The binder covers a mostly helical surface, where leucines lie among polar and charged side chains, on a putative DNA-binding protein of the MmcQ/YjbR family from Campylobacter. All structures and binding effects here are computed, and none has been tested experimentally.

Target: MILEDILAHILTKYKVAPENIFVKHPGVSVFRHKISKKWFALLLSVKVEKIKYDDVDFDGTITLLNLKLPPGLIVLLTDNKTFLPAYHMNKRHWISINLDSPQINKGLVYDLIKQSFDLSLKEQEI

Starting nanobody: DVQLVESGGGLVQPGGSLRLSCAASESAKIVYSRAWYRQGPGEQRELVAVIFGSGHTFYADSVKGRFTISRDNAKNMVYLLMSNLRPEDTAVYYCNRLDSGPWGQGTQVTVSS

Numbering runs sequentially along each chain, without an antibody scheme. Each variant edits the template, the best design so far, and is compared with it.

## Variant 1

The binder's His56, in CDR2, rests against target Asn105 and Leu108, while Gly101 in CDR3 has no steady contact. What does His56Ser/Gly101Thr do?

Predicted affinity increases, and both edits enter the template. Ser56 keeps the Leu108 contact and hydrogen-bonds to Asn105, while Thr101 stays off the target. The new bond may help, but neither edit is tested alone.

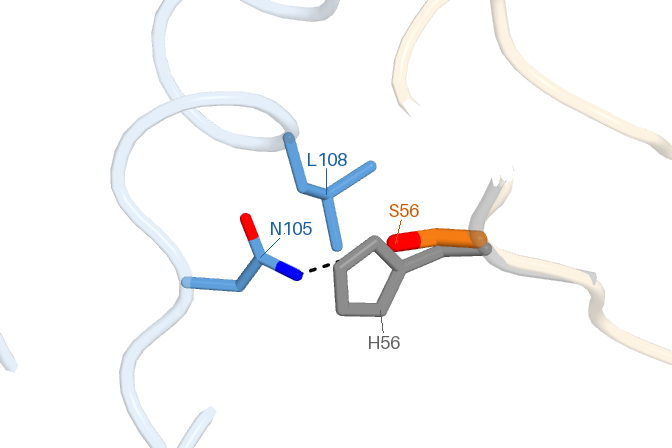
His56Ser beside target Asn105 and Leu108, with the old side chain gray, the new one orange and target residues blue. In every panel, a dashed line is a polar contact in that particular model; the description keeps to bonds found in a majority of the models.

## Variant 2

Arg34 in CDR1 has no lasting target contact, and Ser56 meets Asn105 and Leu108. How does Arg34Ile/Ser56Tyr fare?

It ranks lower. Tyr56 retains the hydrogen bond and lies against both target residues, while Ile34 touches nothing steadily. These contacts leave the loss unexplained.

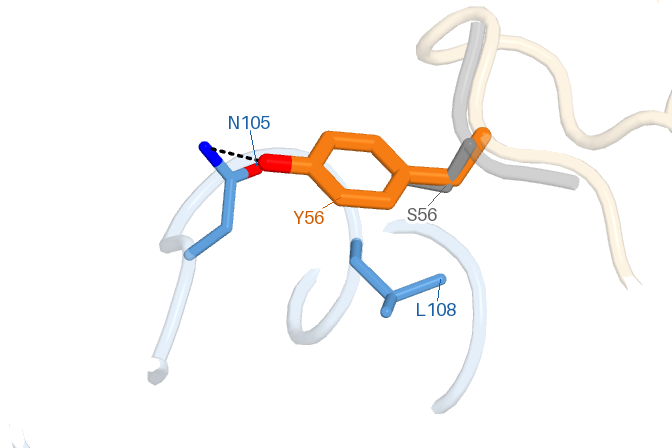
Ser56Tyr with target Asn105 and Leu108.

## Variant 3

Ser33 in CDR1 makes no consistent contact with the target. What follows from Ser33Asp?

Computed binding goes up, and Asp33 joins the template. It hydrogen-bonds to target Gln115, whose amide can donate to a carboxylate. This probably outweighs the accompanying loss of Ser56's bond to Asn105.

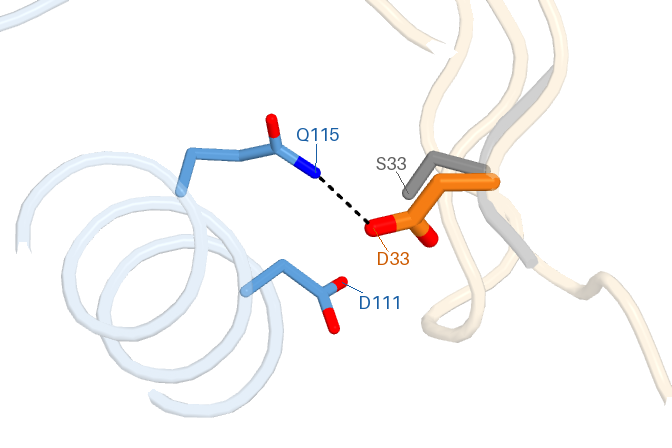
Ser33Asp near target Asp111 and Gln115.

## Variant 4

In CDR3, Leu98 leans on target Gln115 and Ser100 has no steady partner. What is the effect of Leu98Tyr/Ser100Lys?

Predicted binding is weaker. Tyr98 still meets Gln115, Lys100 grazes target Lys122, and the binder's Asp99 loses its contact with Pro70. Either the bulky ring or the neighboring positive charges could be responsible.

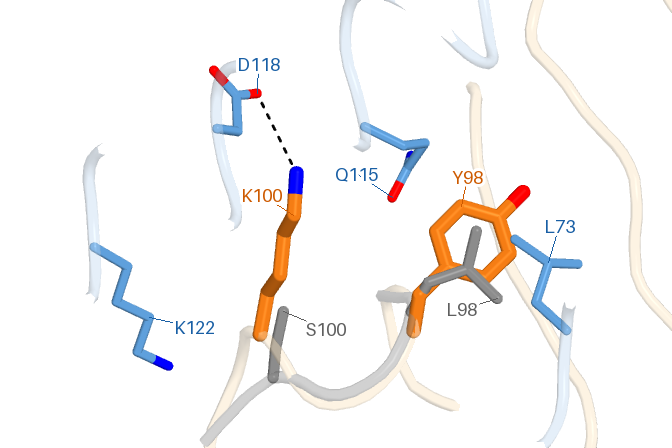
Leu98Tyr/Ser100Lys with target Leu73, Gln115, Asp118 and Lys122.

## Variant 5

Ser56 now touches only target Leu108. What does Ser56Tyr do by itself?

The result is a predicted loss. Tyr56 reaches Asn105 as well as Leu108, so a wider contact does not guarantee improvement. Why it costs this template is unclear.

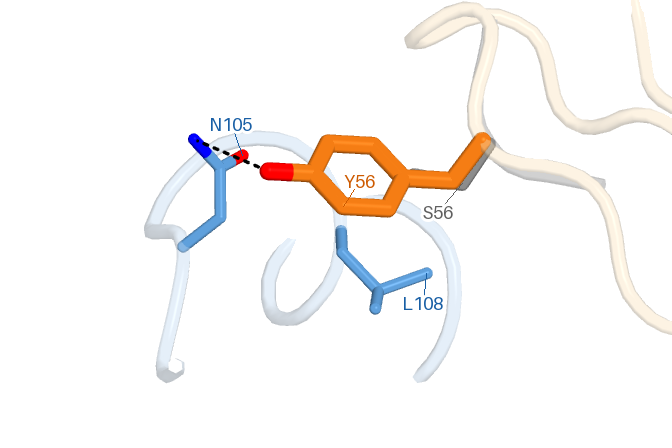
Ser56Tyr next to target Asn105 and Leu108.

## Variant 6

Ser56 sits against Leu108, and Arg97 in CDR3 lies near the similarly charged target Lys114. Where does Ser56Gly/Arg97Tyr rank?

It ranks lower. Neither new residue holds a target contact. Removing the charge repulsion may not make up for losing the Leu108 contact, or Arg97 may help shape its loop.

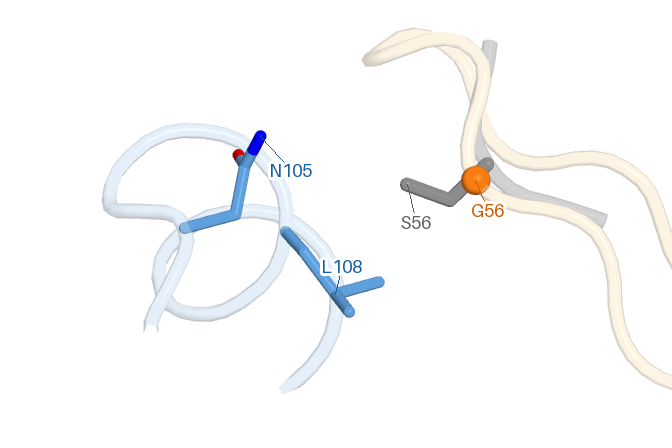
Ser56Gly near target Asn105 and Leu108.

## Variant 7

Ser56 contacts target Leu108, and Leu98 contacts Gln115. What happens with Ser56Ile/Leu98Tyr?

Predicted affinity decreases sharply. Ile56 meets Asn105 and Leu108, Tyr98 stays on Gln115, and the binder's Val50 gains Leu73 and Leu76. Asp99 again loses Pro70, suggesting that Tyr98 displaces CDR3, though Ile56 may share the blame.

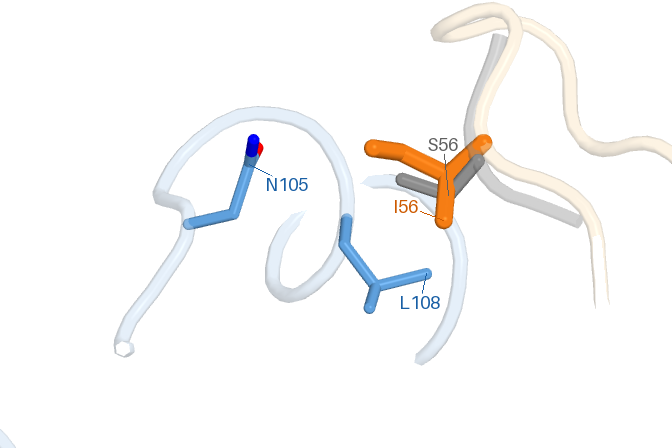
Ser56Ile beside target Asn105 and Leu108.

## Variant 8

Lys29 in CDR1 has no stable contact with the target. How does Lys29Arg compare?

Computed binding is essentially unchanged, and the template keeps lysine. Arg29 also finds no partner, as might be expected when one positive side chain replaces another away from the interface.

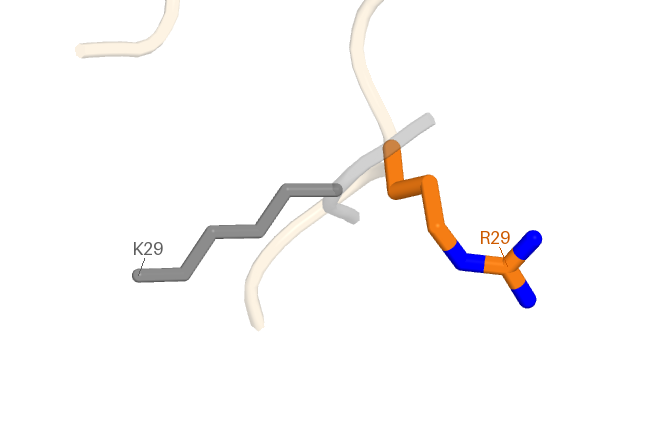
Lys29Arg, with no target residue close enough to draw.

## Variant 9

In CDR2, Phe52 nestles against target Leu73, Leu108, Asp111 and Leu112, while Gly53 brushes Asp111. What comes of Phe52Val/Gly53Lys?

There is a large predicted loss, and the binder cannot be placed reliably. Valine probably covers too little of the leucine patch, and lysine may crowd the loop, but their effects cannot be separated.

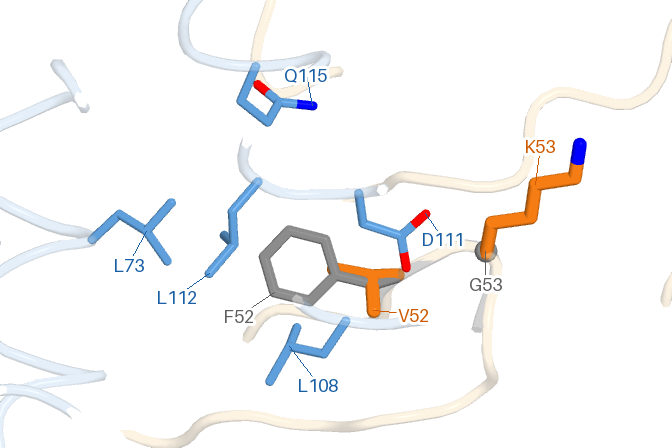
Phe52Val/Gly53Lys laid onto the template's pose, with target Leu73, Leu108, Asp111 and Leu112.

## Variant 10

Ser54 in CDR2 touches target Gly107 and hydrogen-bonds to Asp111 through backbone and side chain. What does Ser54Ala change?

Predicted binding is weaker. Ala54 preserves the Gly107 contact and the backbone bond, and Gly53 adds a backbone bond to Asp111. The likely cost is the missing hydroxyl, a good donor for the target's carboxylate.

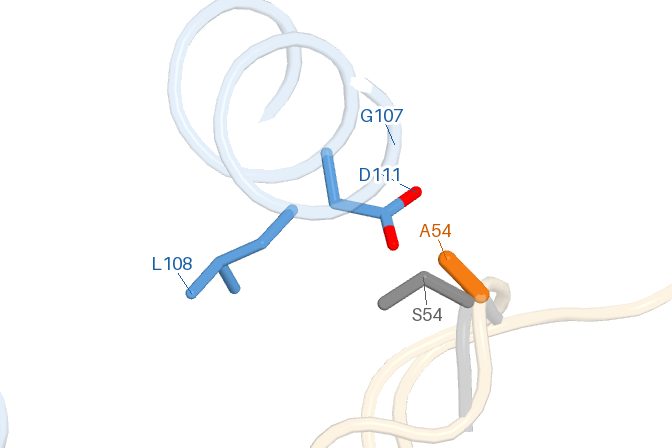
Ser54Ala with target Gly107, Leu108 and Asp111.

## Variant 11

Leu98 rests on target Gln115, and Asp99 on Pro70. How does Leu98Phe/Asp99Tyr perform?

Computed binding goes down steeply. Both contacts survive, and Phe98 also reaches Leu73, so the contacts offer no explanation. Adjacent rings may strain CDR3, or the aspartate's charge may be missed.

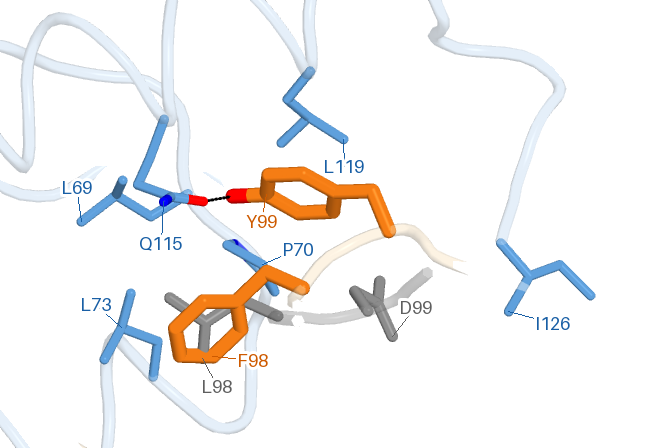
Leu98Phe/Asp99Tyr with target Pro70, Leu73, Gln115 and Leu119.

## Variant 12

Ser56 lies against target Leu108, and Leu98 against Gln115. What is the outcome of Ser56Tyr/Leu98Ile?

Predicted affinity increases, and both edits pass into the template. Tyr56 contacts Asn105 and Leu108, while Ile98 spans Leu73 and Gln115. Since Ser56Tyr alone ranks lower on the same template, Leu98Ile makes the difference, at least alongside Tyr56. Its compact, branched side chain may reach Leu73 without the bulk of a ring.

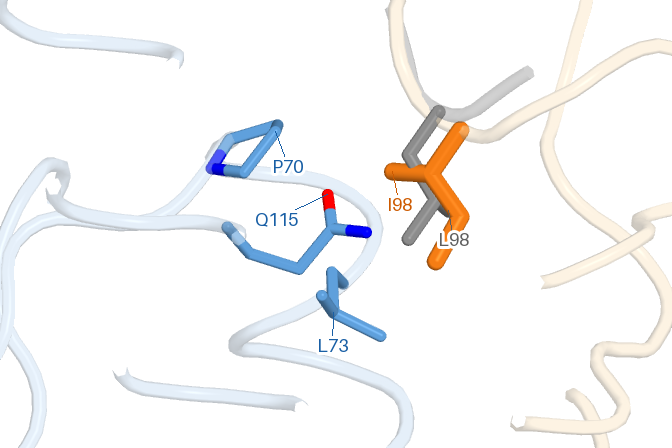
Leu98Ile among target Pro70, Leu73 and Gln115.

## Variant 13

Asp33 hydrogen-bonds to target Gln115, while Ser54 touches Gly107 and bonds to Asp111. What does Asp33His/Ser54Asp bring?

It ranks far lower, with no dependable binding position. Asp54 would put a negative charge beside Asp111, and His33 may not reproduce the bond to Gln115. Either could contribute.

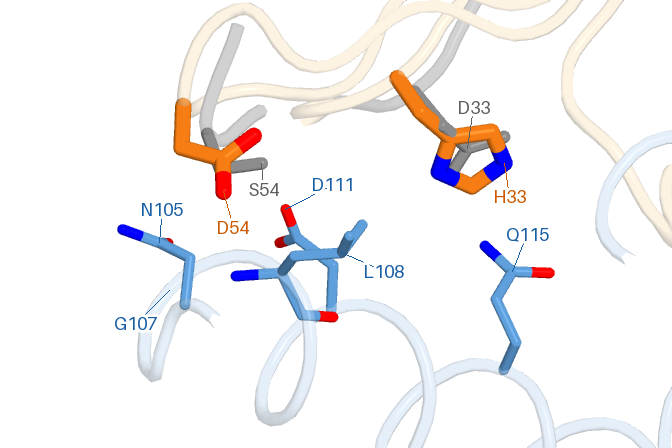
Asp33His/Ser54Asp overlaid on the template's pose, with target Gly107, Asp111 and Gln115.

## Variant 14

Gly53 skims target Asp111, and Ser54 bonds to it beside Gly107. How does Gly53Arg/Ser54Arg turn out?

Predicted binding is much weaker. Arg53 only grazes Asp111, although Arg54 forms a salt bridge with it and reaches Tyr110. Elsewhere, Asp33 pairs with Lys114, but Phe58 loses target Phe83 and Ile98 loses Leu73. The long side chains appear to shift the binder at the expense of hydrophobic packing.

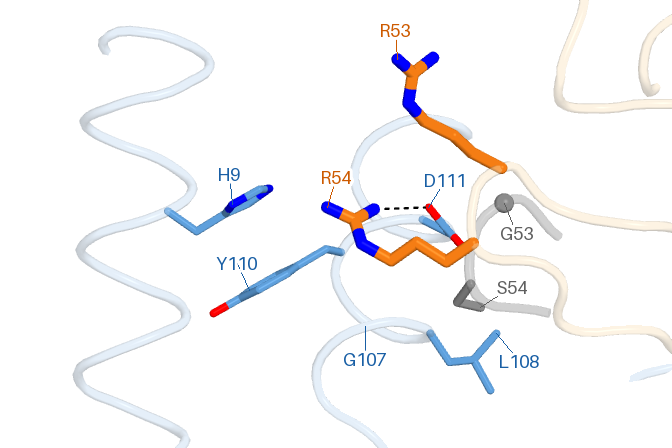
Gly53Arg/Ser54Arg with target Gly107, Tyr110 and Asp111.

## Variant 15

Asp33 bonds to target Gln115, and Tyr59 in CDR2 lightly touches Leu76. What results from Asp33Ala/Tyr59Leu?

Computed binding goes down. Ala33 and Leu59 only brush those partners. The binder's Tyr32 gains Lys114 and Val50 gains Leu76, but Ile98 leaves Leu73 and Asp99 leaves Pro70. Losing the Gln115 bond is a plausible cause, though it is not isolated.

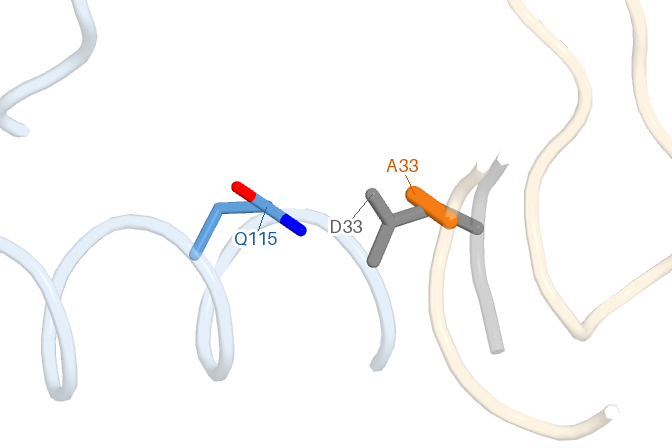
Asp33Ala beside target Gln115.

## Variant 16

Tyr59 has only a glancing contact with target Leu76. What does Tyr59Asp do?

It ranks about level, so the template stands. Asp59 is just as marginal to Leu76, suggesting that this position contributes little to the interface.

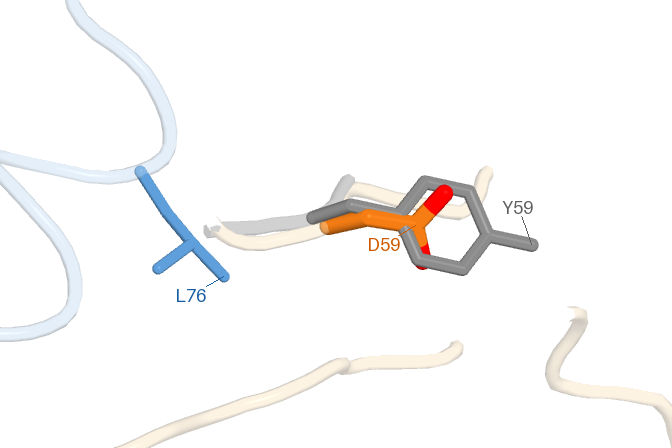
Tyr59Asp near target Leu76.

## Variant 17

Asp33 holds its hydrogen bond to target Gln115, and Tyr59 skirts Leu76. How does Asp33Tyr/Tyr59Lys compare?

Predicted affinity decreases greatly, and the model gives no trustworthy placement. Because position 59 tolerates aspartate, the bulky Tyr33 is the likelier cause, although Lys59 is untested alone.

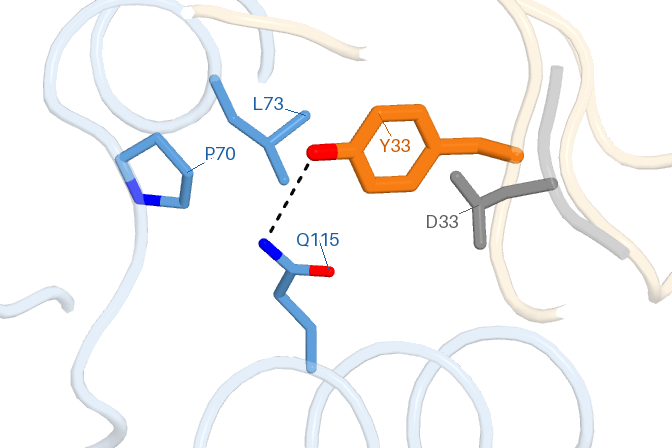
Asp33Tyr with target Pro70, Leu73 and Gln115.

## What the predictions favor

The best design is variant 12, which carries Ser33Asp/His56Tyr/Leu98Ile/Gly101Thr relative to the start. It ranks far higher than the starting nanobody, and its interface is modeled with confidence.

Final sequence: DVQLVESGGGLVQPGGSLRLSCAASESAKIVYDRAWYRQGPGEQRELVAVIFGSGYTFYADSVKGRFTISRDNAKNMVYLLMSNLRPEDTAVYYCNRIDSTPWGQGTQVTVSS

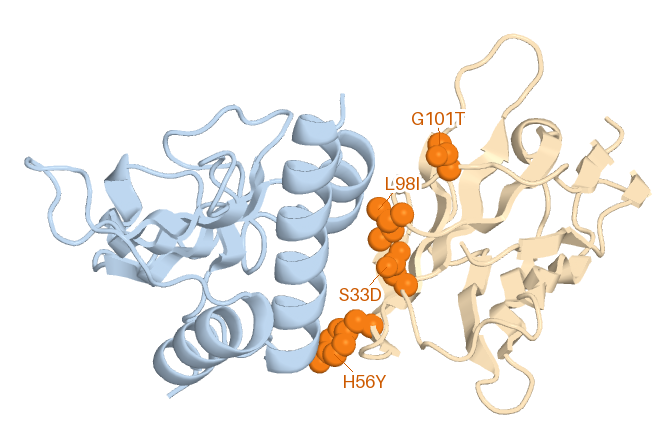
The final complex, with the target pale blue, the binder pale orange and side chains that differ from the start as orange spheres.

The predictions favor hydrophobic cover for the target's leucines. The binder's Phe52 lies over Leu73, Leu108 and Leu112, Phe58 over Leu76, Leu77, Phe83 and Leu108, and framework Leu47 over Leu73 and Leu76, though the last two are never edited. Position 98 does best with a compact aliphatic side chain between Leu73 and Gln115, while Asp99 touches Pro70 and bonds through its backbone to Lys122.

Around that core, short polar side chains are preferred: Asp33 for target Gln115 and Ser54 for Asp111, with glycine retained at 53. Position 56 depends on context, with serine preferred to tyrosine alongside Leu98 but tyrosine present in the best design. Positions 29 and 59 tolerate the single edits tried.

The changes to avoid, mostly judged from paired edits, are shrinking Phe52, placing long or charged side chains at 53 and 54, putting aromatic rings at 98 and 99, and replacing Asp33.